# A nanobody against the archaeal DNA-binding protein TES1_1155

Target, TES1_1155: MAEDIEEIRKRKLMELQRRLAEQQKAEEEAARQQAELEAQIQAILRRILTPEARERLARVKLVRPELAQQVELILVQLYQTGQIREKIDDMKLKKILAQIDARTRREFRIKW

Starting nanobody, numbered sequentially along the chain: EVQLVESGGGLVQAGGSLRLSCVASGITLDDNWLAWYRQPPGNERDWVATILLGIEFYADSVKGRFTVSRDNAKNTLYLQMNSLEPEDTATYYCWDGNNNIWGQGTLVTVSS

Structure prediction before any mutation:
């Protein structure tokens, strides 16, 4: 039996609504997973950075988020492999930031 | 083929010095995440020192006595060990963290 146009439109609307709800649920789950990951990173940083170093990294994150993210990844890797015994102070963090920043600039300068 | 080969181990009296070398082939050590580990007889492998982006990290037990360094021209990682103690007796391994590659080790024995 052929369906009329109104039943077809109604079914399509319900399908769209279901897909939008599924998309919203997926976005909410991704956001929750990202927040959990960020919390884990911050917990590690509190254990391995002095307060001054943590404050510097937070300030860098506001201005240069990609640089801060690279530094956070390196620090987490050092922690996970047990290569940090005492907290990284502000001076050592400044050196890490400077080295990564200089490396990025060298790579972009080569294109001339 | 990628290989890391340690050398420079041997028998030394307490208070003495040794310089270990780790020569890489098949890869460039460059700015890689490089470390020295040691395994005392009958014990687990312990972290000793790391060099990452020219920045050095040391285990508490070796700080001030050991120096990690790298010669990019020779593709070689070094560990200068001074003021050696019997507790430093171990097989020493170099490790490339970027590729997760280990050397075969070099034995250091420190006699009292």
């Amino acid at each position: 039996m052929a369906e009329d146009i109104e039943e077809i439109r109604k079914r399509k609307l319900m399908e769209l609504q279901r897909r939008l709800a599924e998309q919203q649920k997926a976005e909410e789950e991704a956001a929750r997973q990202q927040a959990e990951l960020e919390a884990q990173i911050q917990a590690i940083l509190r254990r391995i950075l002095t307060p001054e170093a943590r404050e510097r990294l937070a300030r860098v994150k506001l201005v240069r988020p990609e640089l801060a993210q690279q530094v956070e990844l390196i620090l987490v890797q050092l922690y996970q492999t047990g290569q940090i015994r005492e907290k990284i102070d502000d001076m050592k963090l400044k050196k890490i930031l400077a080295q990564i920043d200089a490396r990025t600039r060298r790579e972009f300068r080569i294109k001339w | 083929e990628v290989q890391l080969v340690e050398s420079g181990g041997g028998l030394v009296q307490a208070g003495g010095s040794l310089r270990l070398s780790c020569v890489a082939s098949g890869i460039t050590l460059d700015d890689n995440w490089l470390a020295w580990y040691r395994q005392p007889p009958g014990n687990e492998r312990d972290w000793v020192a790391t060099i990452l982006l020219g920045i050095e990290f040391y285990a508490d037990s070796v700080k001030g006595r050991f120096t990690v360094s790298r010669d990019n021209a020779k593709n070689t990682l070094y560990l200068q060990m001074n003021s050696l103690e019997p507790e430093d007796t171990a097989t020493y391994y170099c490790w490339d963290g970027n590729n997760n590659i280990w050397g075969q080790g070099t034995l250091v024995t420190v006699s009292s």

All structures and binding effects here are inferred by computation, not observed in experiments.

## CDR1 and CDR2 near the target's Q83 and R103

Trial 1 makes D31H, T50L, L53F and E56D, and predicted binding deteriorates sharply relative to the parent, the best design so far. In the parent, T50 hydrogen-bonds to target Q83 and L53 lies against target I100 and R103, while D31 and E56 only graze the target. Leucine cannot keep that hydrogen bond, but the variant has no reliable pose, and no single change can be blamed.

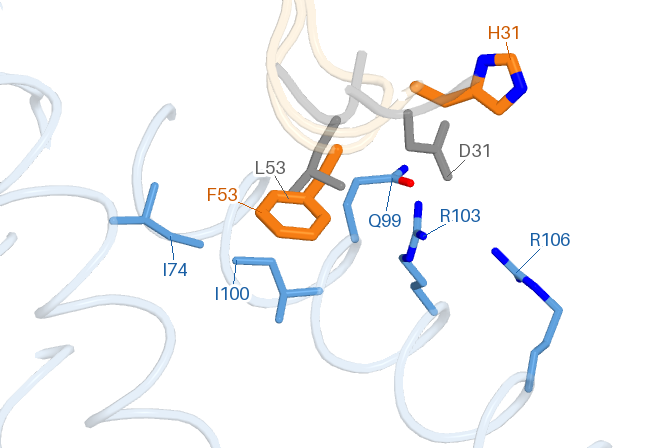
L53F and D31H near target I100 and R103, with old side chains gray, new ones orange and target residues blue. Each close-up shows one of several predicted models, with close polar atoms joined by dashes; a bond that most other predictions lack is treated as absent in the text.

Trial 2 assesses D31G with A35P, and modelled binding is far weaker than the parent's. D31 only brushes target R103, and A35 target Q83, so lost contacts hardly explain why no dependable pose emerges. Proline may distort the strand beneath CDR1.

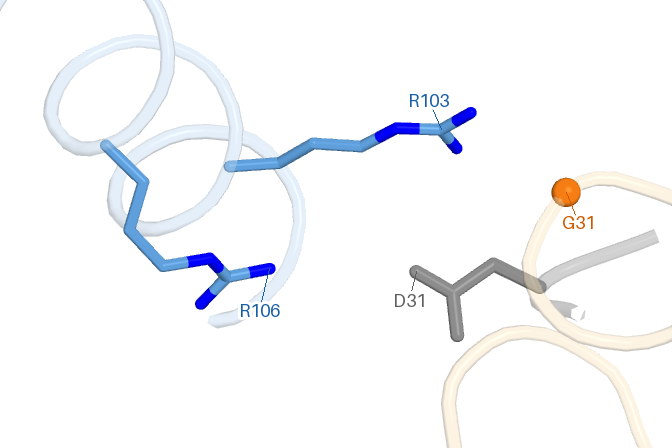
D31G laid onto the parent's pose, near target R103 and R106.

For trial 3, D31K with A35L, the predicted outcome is a large loss of affinity. The pose is again unresolved. Lysine would bring positive charge toward target R103, and leucine may crowd the space beside target Q83.

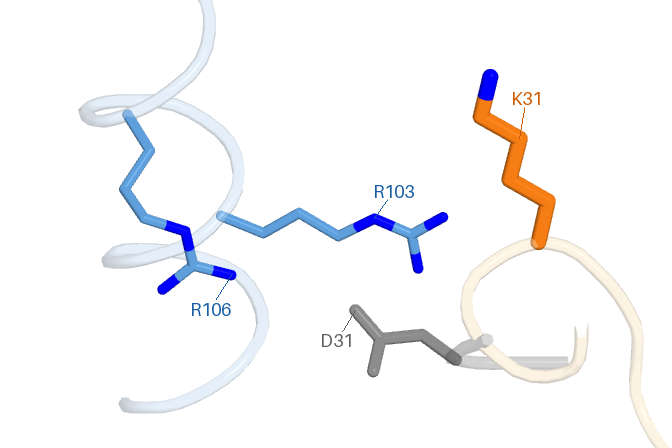
D31K laid onto the parent's pose, near target R103 and R106.

In trial 4, T50H and L53I likely make a much looser binder, one the model cannot place convincingly. Histidine may be too bulky for threonine's spot against target Q83, or branched isoleucine may fit poorly against target I100.

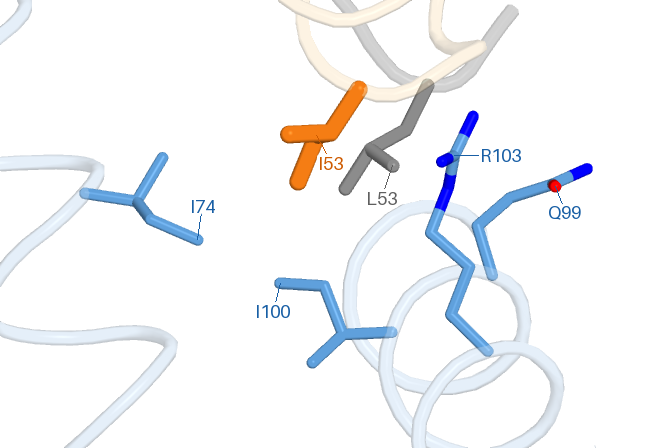
L53I near target I74, Q99, I100 and R103.

## CDR3 and the CDR2 surface

Trial 5 makes N100K in CDR3, and predicted binding improves. Neither asparagine nor lysine holds a steady contact with the target. Elsewhere, binder D31 gains a salt bridge to target R103, though the contacts do not show why. The variant becomes the parent.

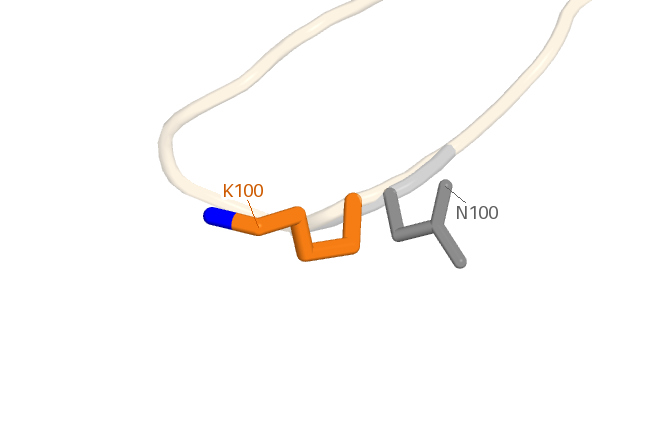
N100K, with no target residue close enough to draw.

Trial 6 assesses I55Y, and modelled binding is far weaker than the parent's. I55 nestles against target K92, K95 and I96, where lysine stems can offer a greasy surface. With tyrosine there is no trustworthy pose, suggesting that this spot cannot accommodate the long, polar-tipped ring.

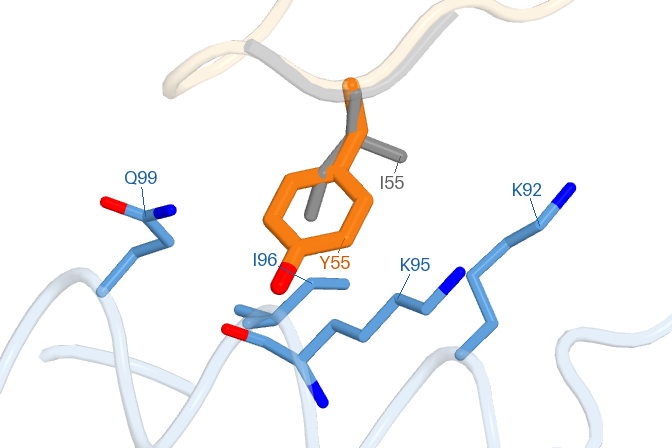
I55Y laid onto the parent's pose, near target K92, K95, I96 and Q99.

For trial 7, T50S with Y58E, the prediction is a loss of affinity. Serine keeps the hydrogen bond to target Q83 but loses the packing, presumably for want of threonine's methyl group. Glutamate also gives up Y58's light touch on target R85.

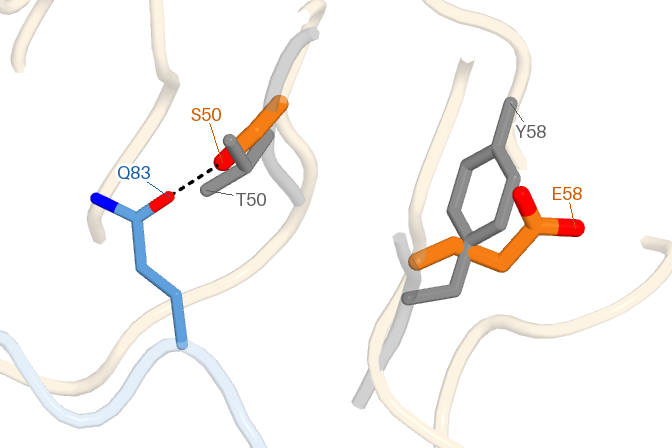
T50S and Y58E, with target Q83.

## CDR1 and the target's Q77 to Q83 stretch

In trial 8, W33I, L34N, E56T and K100N likely loosen binding greatly, and no credible pose remains. The parent's W33 covers target Q77, L78, T81 and Q83 and hydrogen-bonds to Q83, which isoleucine could hardly match. However, L34N may disturb the nanobody's core, E56T alters a glancing contact with target K92, and K100N undoes the earlier gain.

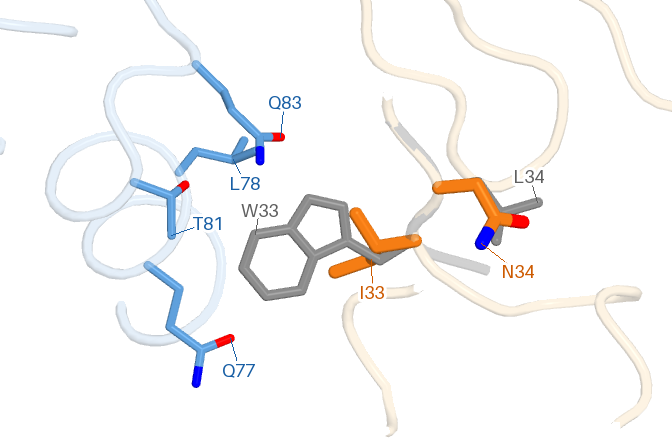
W33I and L34N laid onto the parent's pose, with target Q77, L78, T81 and Q83.

Trial 9 makes D31Y and A35V, and predicted binding deteriorates. Tyrosine trades the salt bridge to target R103 for packing against Q99, R103 and R106 and a hydrogen bond to R106. Valine, like alanine, only skims target Q83. Meanwhile binder W33 leaves target T81 and binder Y37 loses its hydrogen bond to Q83, so the new contacts apparently do not repay the losses.

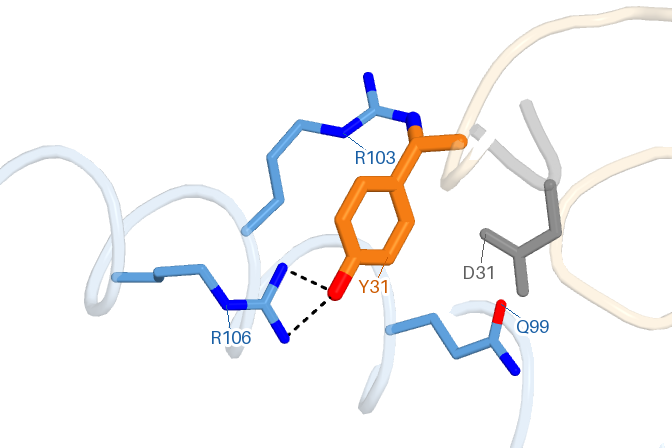
D31Y near target Q99, R103 and R106, with the parent laid onto the new pose.

Trial 10 assesses D31Q with T50S, and modelled binding is weaker than the parent's. Neutral glutamine cannot keep the salt bridge to target R103, and serine again bonds to target Q83 without packing against it. A new contact between binder W95 and target T81 seems not to compensate.

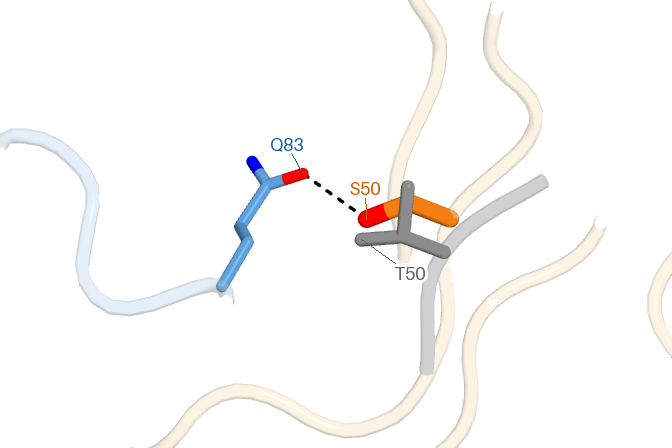
T50S beside target Q83.

For trial 11, W33Q, the predicted outcome is a loss of affinity. Glutamine hydrogen-bonds to target Q77 and Q83, but of tryptophan's packing partners it retains only Q77. Binder L53 also slips off target Q99. This lone change suggests that the ring's broad surface is worth more than an extra hydrogen bond.

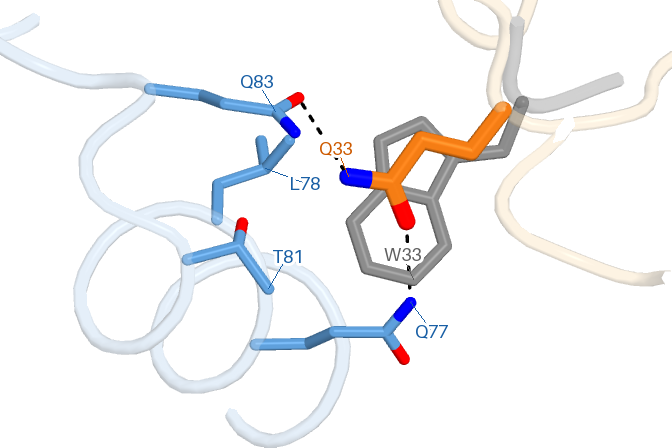
W33Q beside target Q77, L78, T81 and Q83.

## The target's hydrophobic face around I74, I96 and I100

In trial 12, N32E and L53G likely make a much tighter binder. Where N32 hydrogen-bonded to target R103, glutamate forms a salt bridge with it, lies against I100 and R103, and hydrogen-bonds to target Q70. Glycine gives up leucine's packing on target Q99, I100 and R103.

The pose shifts: binder W33 reaches target I74, L52 reaches I96, and W47 hydrogen-bonds to Q83. In exchange, D31 loses its salt bridge, and W33 its contact with T81 and its bond to Q83. Removing leucine may let the binder settle onto the hydrophobic face, although the two changes cannot be separated. Both carry forward.

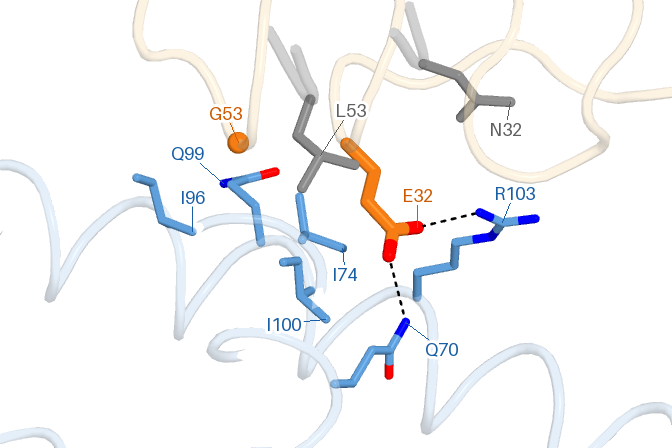
L53G and N32E near target Q70, I74, I96, I100 and R103.

Trial 13 makes G53M, G54F, F57M and N98V, and predicted binding deteriorates sharply. M53 now rests on target Q99, I100 and R103, and F54 on Q99, where the glycines made only light contact. M57 keeps target L78 but loses I88, and V98 drops a faint contact with R103. The pose moves, and binder W33 and Y37 bond to target Q83 and T81 respectively, but the previous trial's gains at I74, I96 and binder W47 disappear. Bulk at 53 and 54 plausibly props the binder away from that face.

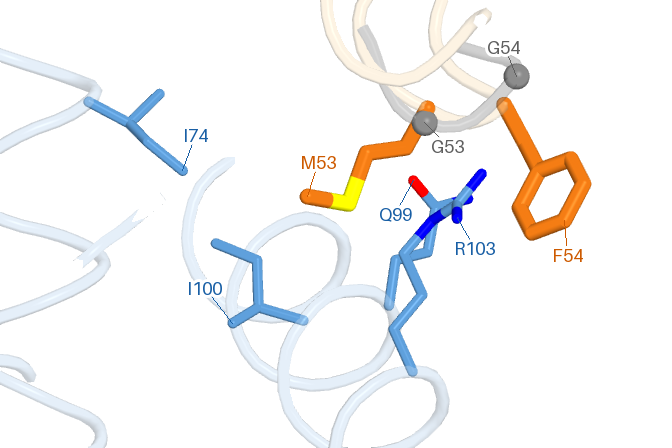
G53M and G54F near target Q99, I100 and R103, with the parent laid onto the new pose.

Trial 14 assesses D30G, E32Y, L52K and F57S, and modelled binding is far weaker, with no settled pose. The changes remove the salt bridges from D30 to target R103 and R106 and from E32 to R103. They also put a charge where L52 meets target I74 and I96, and strip the ring that covers L78 and I88. Burying lysine would be costly, but that effect is not isolated.

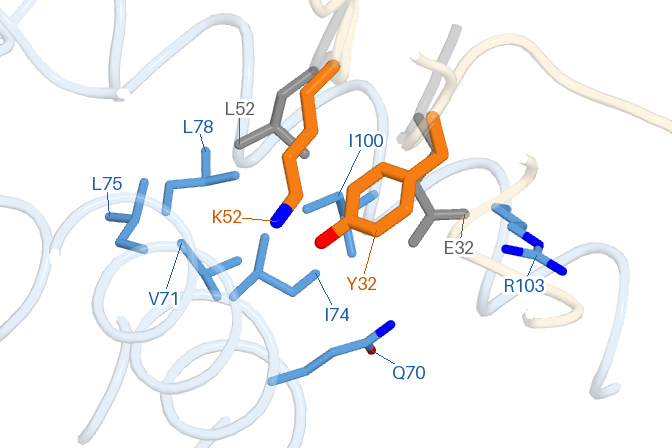
E32Y and L52K laid onto the parent's pose, near target Q70, I74, I100 and R103.

For trial 15, W33I with I55D, the prediction is a large loss of affinity, and the pose is uncertain. Isoleucine shrinks the side chain spanning target I74, Q77 and L78. Aspartate might seem suited to target K92 and K95, but it sacrifices I55's nonpolar contact with them and with I96.

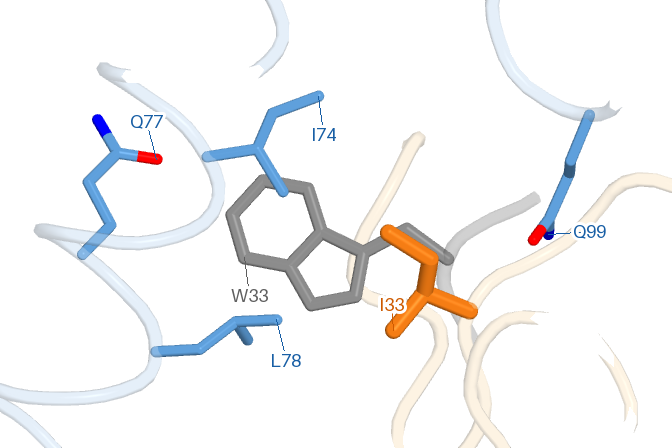
W33I near target I74, Q77 and L78.

In trial 16, D30N, D31S, E32Y and L52F likely make a tighter binder. Phenylalanine extends leucine's contacts with target I74 and I96 to L75, L78 and I100. Tyrosine keeps the hydrogen bond to target Q70 and the packing on I100 and R103, and adds I74, so it need not have caused trial 14's loss.

The salt bridges from positions 30 and 32 vanish, leaving N30 just brushing the target. Target R103 instead hydrogen-bonds with the backbone of binder S31 and with binder N72, though it also sits near the like-charged binder R70. Binder Y37 loses its bond to Q83. Broader hydrophobic burial probably outweighs these costs, and all four changes carry forward.

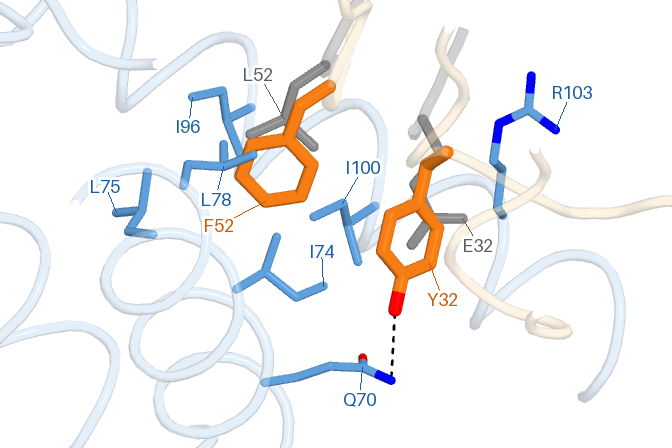
L52F and E32Y among target Q70, I74, L75, L78, I96 and I100.

Trial 17 makes F52W, and predicted binding deteriorates sharply. Tryptophan keeps target I74, I96 and I100 but loses L75 and L78. Binder Y32 comes off I100, W33 slides from I74 toward T81 and Q83, and W47 loses its bond to Q83. The larger ring appears too big to seat here without displacing its neighbors.

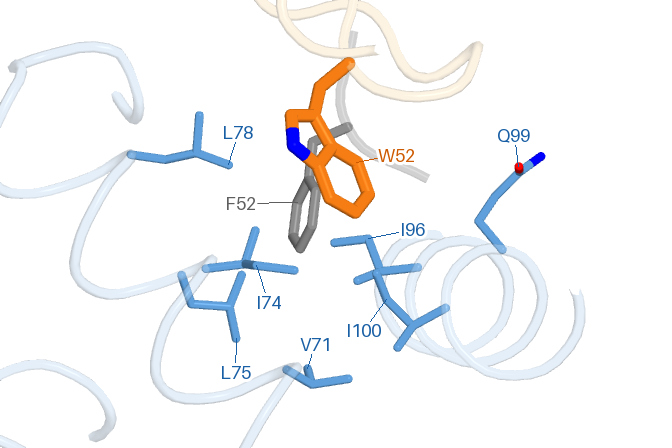
F52W among target I74, L75, L78, I96 and I100.

## What the target wants

The best design comes from trial 16 and carries D30N, D31S, N32Y, L52F, L53G and N100K. It is predicted to bind far better than the start, with a confidently modelled interface.

Its sequence: EVQLVESGGGLVQAGGSLRLSCVASGITLNSYWLAWYRQPPGNERDWVATIFGGIEFYADSVKGRFTVSRDNAKNTLYLQMNSLEPEDTATYYCWDGNNKIWGQGTLVTVSS

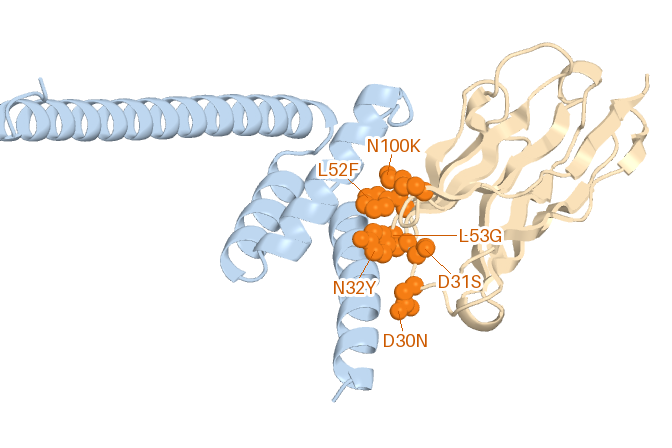
The final complex, target pale blue and binder pale orange, with side chains that differ from the start as orange spheres.

The predictions favor covering the target's helical face of I74, L75, L78, I96 and I100 with well-fitted aromatics. Phenylalanine at binder position 52 sits at the center, with Y32 and W33 alongside and glycines at 53 and 54 apparently leaving room for a close approach. Compact, nonpolar I55 suits target K92, K95 and I96, while F57 covers target L78, I84 and I88.

Around the rim, they favor polar partners: binder T50 and W47 for target Q83, Y32 for target Q70, and D60 for target R85. Target R103 accepts either an acidic side chain or neutral hydrogen bonds.

As single changes, tryptophan at 52, tyrosine at 55 and glutamine at 33 are all predicted to weaken binding. Combined changes also caution, less firmly, against bulk at 35, 53 or 54, charge at 52 or 55, and replacing T50.